Designing a helical minibinder against a DUF3304 protein

A histidine in a loop of the target, a DUF3304 domain-containing protein from Pseudomonadaceae, marked the spot where both the second and third helices of an 83-residue minibinder made contact. The site also included a glycine-rich loop and several aromatic side chains. All structures and binding outcomes described here came from computation rather than experiment.

Target sequence: MTVLPALTQRWKRLSGHQKALVHWLVLGTLVAGYFIWQSSRMPGAGLYGHNHTDRPIFSYFVNDNWGGNGGVTCCWRIEGKVLKVDWILDVTPEQIRQGLEEETLSIEIPNPPRQRTDNTLHVHFLPGNQVRVAWSDKHTSPLKKELSEFYARDQERKSE

Starting binder: SLREEGIARARAVVEAVIAQASPDDDEDTLMLKMMEISAAHQALLEIFLRAGKSEEENRAFEREINDINAEGNDFFEARIAAQ

Here is the predicted structure of the unmutated complex.
């Protein structure tokens, strides 16, 4: 708390050339800091949803960014150590007759590591209200091999 | 109506982007085309939501937009899978 008055005393002792040098150094430091910060931010990203459930997804969100119900949406700033995933399970006419209703769900999961080239967050919706995520720069999800059983069930449902 | 006009525009965007697609488009290009459709569909949804309709009407419109978006994505996903 006593540092500010001491700095004012030292400032008054500086020559005009020294004051100009200090101003340029402060300005240069602030400009450099701004560029370093801007360069360190991750770029925007797409959301790519993969529905492995027997319910349609009406809509989903990751950190309140709109993901839609399939395909890719863009472009979102998805940052932080935790992702909040909200999704709404819809009903088909058959499911309505069975007494099913729309369900709103929410979960918080760790944000996986992201490389600067990763432009897409793949979001997998699994049976039992489970969500898996992975960063990638590809259309094919990094989780496809791990989730191959669910992909096979998806194809079986489509062929029926 | 605003709903009918929004739906027509949403379908027109899908048709236009599909018409611009080439059999030679690589995966990155096909992904960008899906992103183009989604950006247009999100804009249409935002316009409708600002019109002050009921929550039920807003959700009905959103459902239709999301279904149209999924149709467009199915086309591009099939093209990617064929490669």
């Amino acid at each position: 708390m006593t540092v500010l008055p001491a700095l004012t005393q030292r400032w008054k002792r500086l020559s005009g050339h020294q004051k100009a040098l200090v101003h340029w150094l402060v300005l240069g430091t602030l400009v450099a800091g701004y560029f370093i910060w801007q360069s360190s931010r991750m770029p925007g990203a797409g959301l790519y949803g993969h529905n492995h459930t027997d319910r349609p997804i009406f809509s989903y969100f990751v950190n309140d960014n709109w993901g839609g119900n399939g395909g890719v949406t863009c472009c979102w700033r998805i940052e932080g150590k935790v992702l909040k995933v909200d999704w709404i399970l819809d009903v088909t006419p058959e499911q309505i007759r069975q007494g099913l209703e729309e369900e709103t769900l929410s979960i918080e999961i760790p944000n996986p590591p992201r490389q600067r080239t990763d432009n897409t967050l793949h979001v997998h919706f699994l049976p039992g209200n489970q969500v898996r995520v992975a960063w990638s720069d590809k259309h094919t999800s990094p989780l496809k091999k791990e989730l191959s059983e669910f992909y096979a069930r998806d194809q079986e449902r489509k062929s029926e | 109506s605003l709903r009918e006009e929004g739906i027509a525009r949403a379908r027109a965007v899908v048709e236009a982007v599909i018409a611009q697609a080439s059999p030679d488009d690589d995966e990155d290009t096909l992904m960008l085309k899906m992103m183009e459709i989604s950006a247009a569909h999100q804009a249409l949804l935002e316009i409708f939501l600002r019109a002050g309709k009921s929550e039920e009407e807003n959700r009905a419109f959103e459902r239709e937009i999301n279904d149209i978006n999924a149709e467009g994505n199915d086309f591009f996903e099939a093209r990617i899978a064929a490669q």

At the start, binder helix 2 ran from that histidine, H139, past target V72 and C74 to W66 and W76. Helix 3 lay against target F58, formed salt bridges with D90 and E102, and continued toward Y48 and H139. Each step mutated the best design so far.

The first step, M31H+Q42H on helix 2, made the modelled interaction much stronger, and both mutations were kept. H31 retained the methionine's packing against target V72 and H139 and added hydrogen bonds to T120 and H139, plausibly because an imidazole offers both a flat face and polar nitrogens. H42 touched target W66 and W76, as the glutamine had. This step alone could not divide the credit.

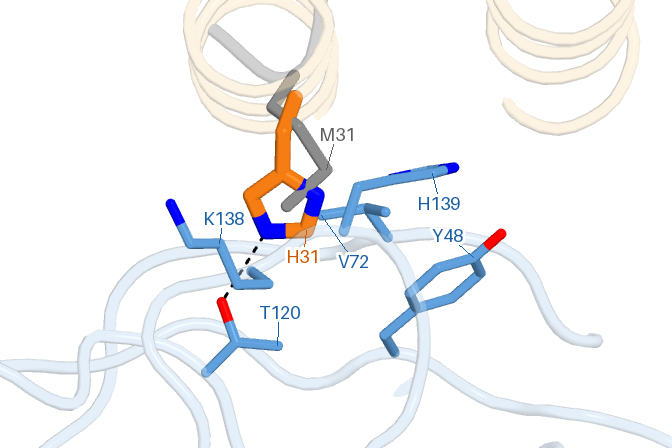
M31H beside target V72, T120 and H139, with the old side chain gray, the new one orange and target residues blue. The close-ups each come from a single predicted structure, whose polar contacts are dashed; the text goes by what most predictions agree on, which may be fewer bonds.

H42Q+L45F was predicted to bind worse and was dropped. The restored glutamine still met both target tryptophans, but F45 lost the leucine's contact with target W66 and found no steady replacement. The larger ring may have fitted poorly there.

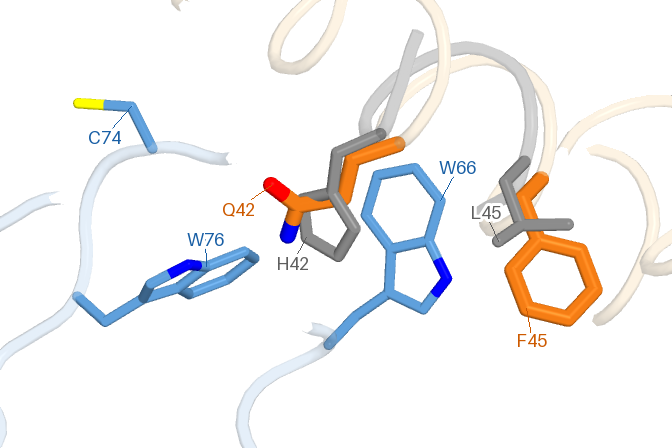
H42Q+L45F near target W66, C74 and W76.

N66L on helix 3 left predicted binding about the same, so the asparagine stayed. It had hydrogen-bonded to target S59, W66 and the F58 backbone, whereas leucine simply rested against F58, W66, G68 and N69. Added nonpolar contact perhaps offset the lost bonds.

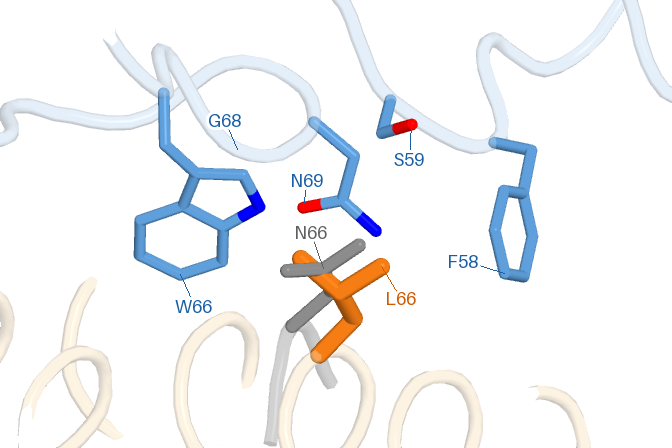
N66L among target F58, S59, W66, G68 and N69.

With E62V+E77L, also on helix 3, the modelled interaction got weaker. V62 still touched target F58 but could not hydrogen-bond to S59, while L77 only grazed target Y48 and H139, the glutamate's former hydrogen-bond partners. Either polar loss could have been responsible, and both glutamates were retained.

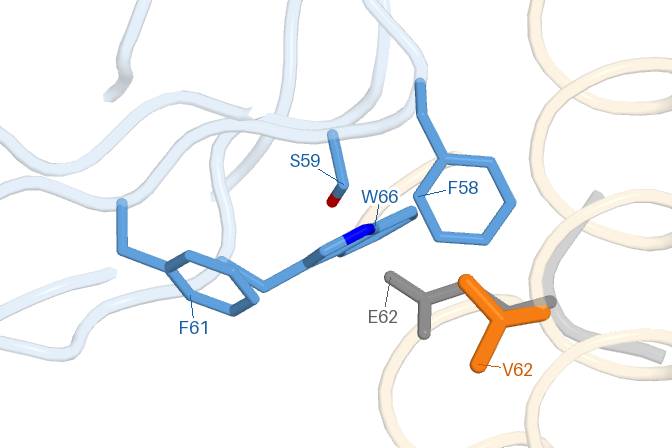
E62V beside target F58, S59 and W66.

R59N+E62H weakened the computed interaction greatly and was set aside. H62 preserved the contacts with target F58 and S59 and added a hydrogen bond to W66. The short, neutral N59, however, lost the salt bridge to target E102 and scarcely reached F58, making it the likelier cause.

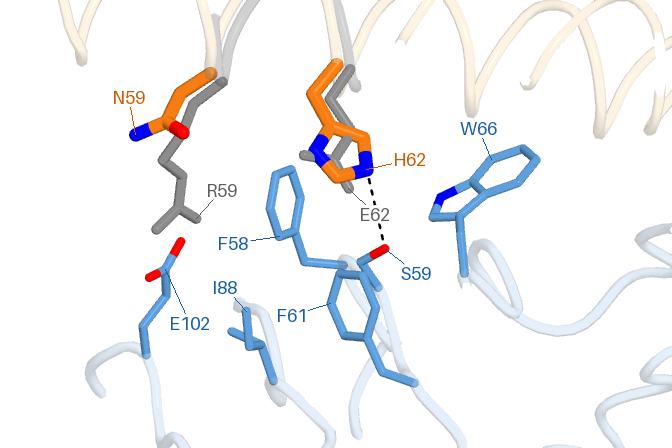
R59N+E62H near target F58, S59, W66 and E102.

The next pair, M35K+R59Q, was predicted to bind much worse and was discarded. K35 lay against target V72 and C74 like the methionine and gained a hydrogen bond to the N119 backbone, but brought a charge to a largely nonpolar patch. Q59 gave up the bridge to target E102 and most of the contact with F58. Both mutations may have contributed.

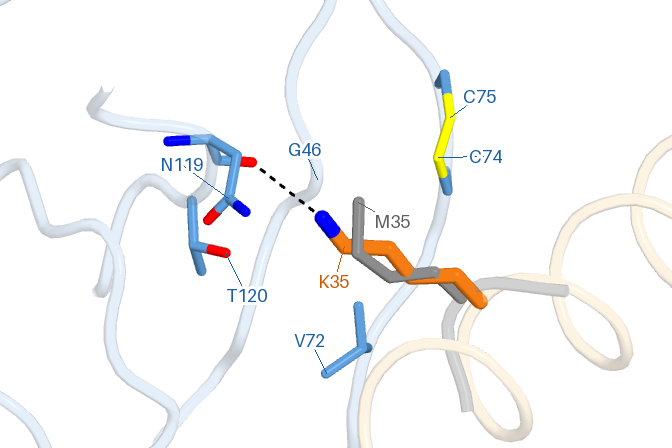
M35K beside target V72, C74 and N119.

H31T made the modelled interaction weaker, so the histidine remained. Threonine still hydrogen-bonded to target H139 but lost the bond to T120 and the packing against V72, T120 and H139. It was probably too short to span these residues.

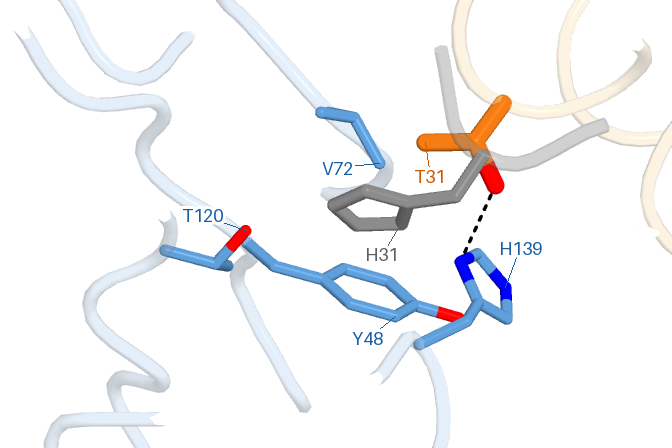
H31T with target Y48, V72, T120 and H139.

Predicted binding fell sharply with M35L, which was not kept. Leucine touched target V72 and C74 just as methionine had. Binder S38 and N73 lost hydrogen bonds to the target backbone, but the same had happened harmlessly with N66L, so the contacts did not explain the drop. The site may prefer methionine's flexible, unbranched shape.

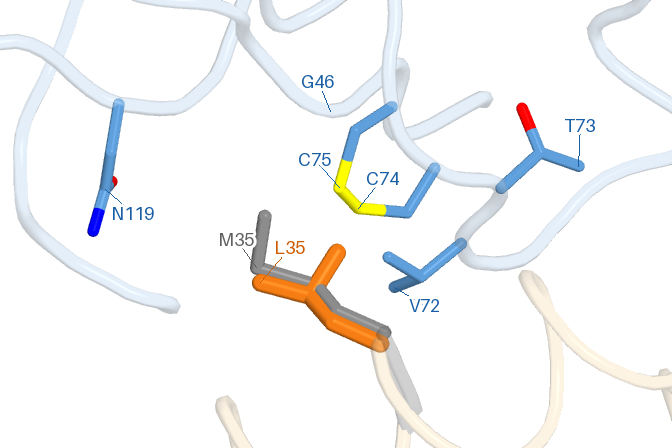
M35L near target V72, T73, C74 and N119.

H31S+R59M gave a much weaker modelled interaction and was rejected. Serine reached only H139 on the target, leaving V72 and T120 behind. M59 maintained contact with target F58 but had no charge to pair with E102. The cost of each mutation could not be separated.

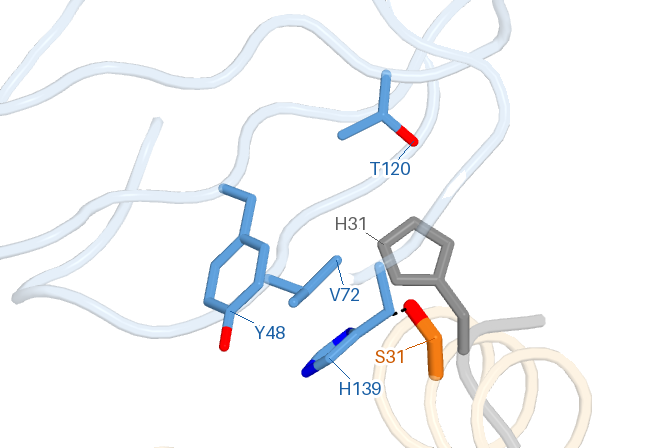
H31S with target Y48, V72, T120 and H139.

N69H, on binder helix 3, was predicted to bind better and joined the best design so far. The asparagine had only brushed target V72 and T73, while histidine leaned on W66 and hydrogen-bonded to the V72 backbone. Its larger ring appeared to bridge the tryptophan and the loop. Binder M35 also gained contact with target N119.

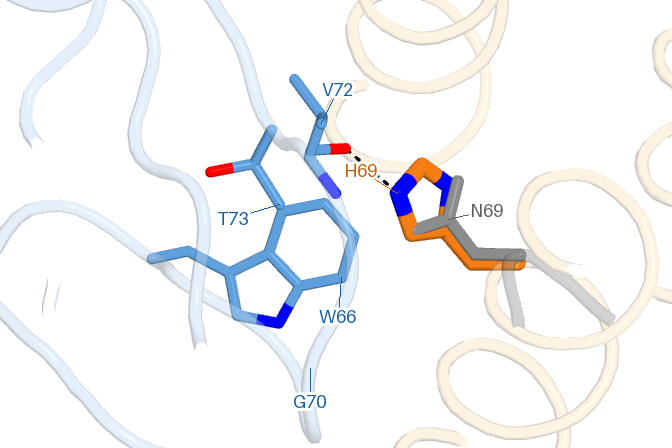
Binder N69H among target W66, G70, V72 and T73.

The reversion H31M weakened the computed interaction and was not adopted. Methionine touched target V72 and H139 but lacked the histidine's contact with Y48 and its hydrogen bonds to T120 and H139. The nearby salt bridge from binder D28 to target K138 also disappeared. This isolated a benefit of H31, probably arising from its polar ring.

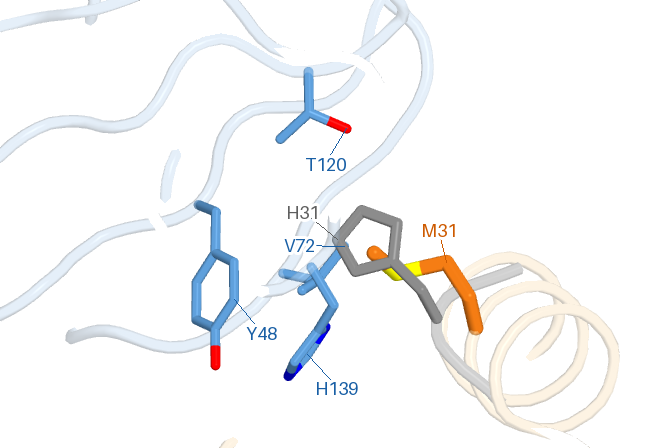
H31M with target Y48, V72, T120 and H139.

After M34I+E62V, the design was predicted to bind much worse, and neither mutation was carried forward. On helix 2, the shorter, branched I34 kept target V72 but no longer reached H139. V62 again lost the hydrogen bond to target S59. Since E62V was never tried alone, its share remained uncertain.

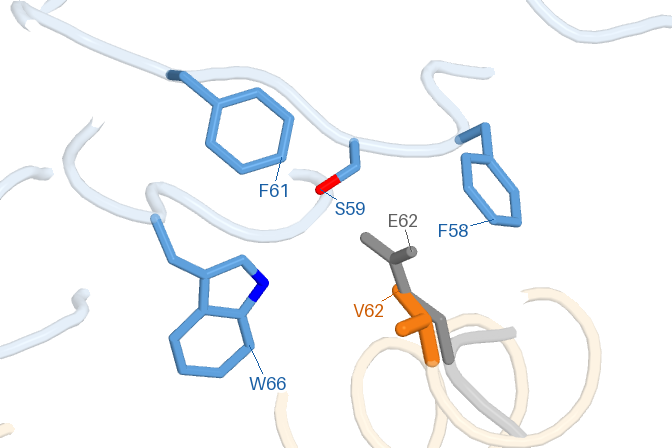
E62V near target F58, S59, F61 and W66.

H31R+R63A left the modelled interaction far weaker and was dropped. R31 still hydrogen-bonded to target T120 and H139 but lost the ring's packing, and binder D28 parted from target K138, perhaps because of the added positive charge. On helix 3, A63 touched target F58 but could not form the salt bridge to D90. Either site could have driven the decline.

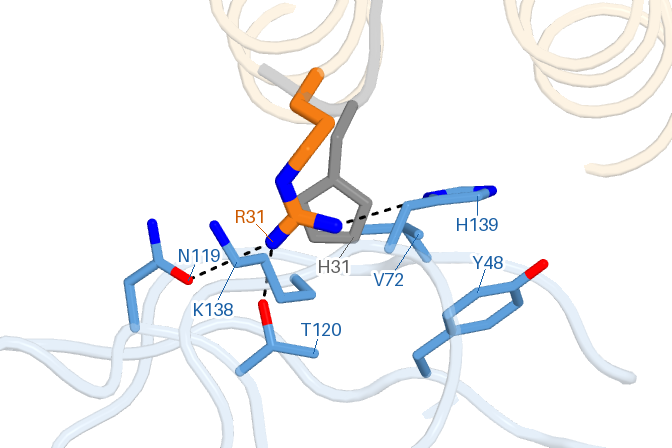
H31R beside target Y48, V72, T120, K138 and H139.

With L45Y, predicted binding got worse, so the leucine stayed. Tyrosine made no lasting target contact, and binder H42, I65 and N66 also lost contacts with target W66. Together with the earlier phenylalanine, this suggested that an aromatic ring at binder position 45 fitted poorly beside the tryptophan.

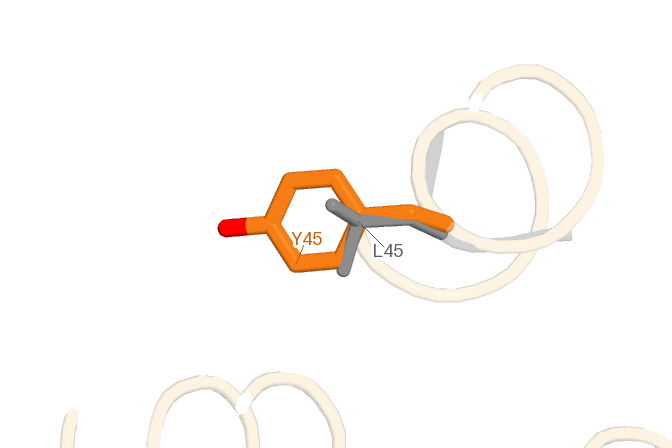
L45Y, with the old binder laid onto the new pose and no target residue near enough to draw.

A39P+D67H made the modelled interaction stronger, and both mutations were kept. On helix 2, P39 only skimmed target C74, as alanine had. On helix 3, H67 lost the aspartate's hydrogen bond to target N69 and found no steady partner. Binder E62 gained a hydrogen bond to target W66, but other contacts vanished, including that of binder H31 with target V72. These changes did not explain the gain, especially as proline usually strains a helix.

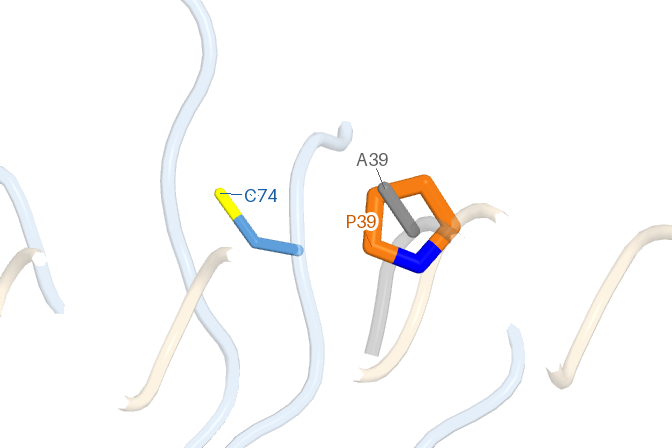
A39P beside target C74.

The best design overall carried M31H+A39P+Q42H+D67H+N69H and was predicted to bind much better than the starting binder, with a confidently modelled interface.

Final binder: SLREEGIARARAVVEAVIAQASPDDDEDTLHLKMMEISPAHHALLEIFLRAGKSEEENRAFEREINHIHAEGNDFFEARIAAQ

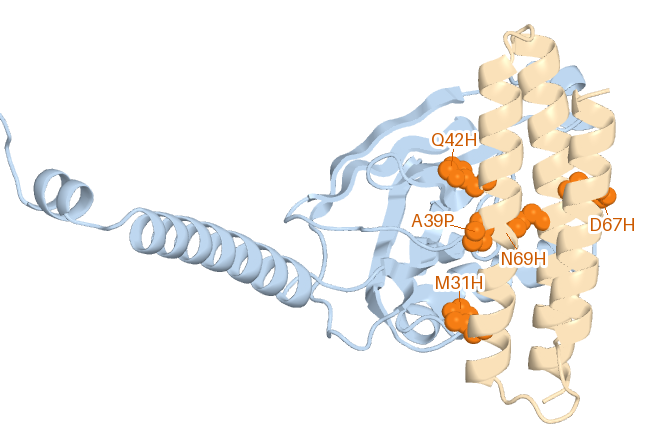
The final complex, with the target pale blue, the binder pale orange and side chains that differ from the start as orange spheres.

On binder helix 2, the predictions favored a histidine at 31 that both packed and hydrogen-bonded near target T120 and H139. They also favored methionine at 35, and possibly 34, against target V72, and leucine at 45 against target W66. On helix 3, they favored histidine at 69, between target W66 and the V72 backbone, while position 66 accepted asparagine or leucine. Paired mutations gave less direct support for arginines at 59 and 63, facing target F58, E102 and D90, and for glutamates at 62 and 77, bonding to target S59 and Y48. Binder P39, H42 and H67 were never tested alone.

The changes to avoid, by these predictions, were small side chains at binder position 31, branching or perhaps charge at 35, aromatic rings at 45 and, more tentatively, removal of the arginines' charge or nonpolar replacements for the glutamates.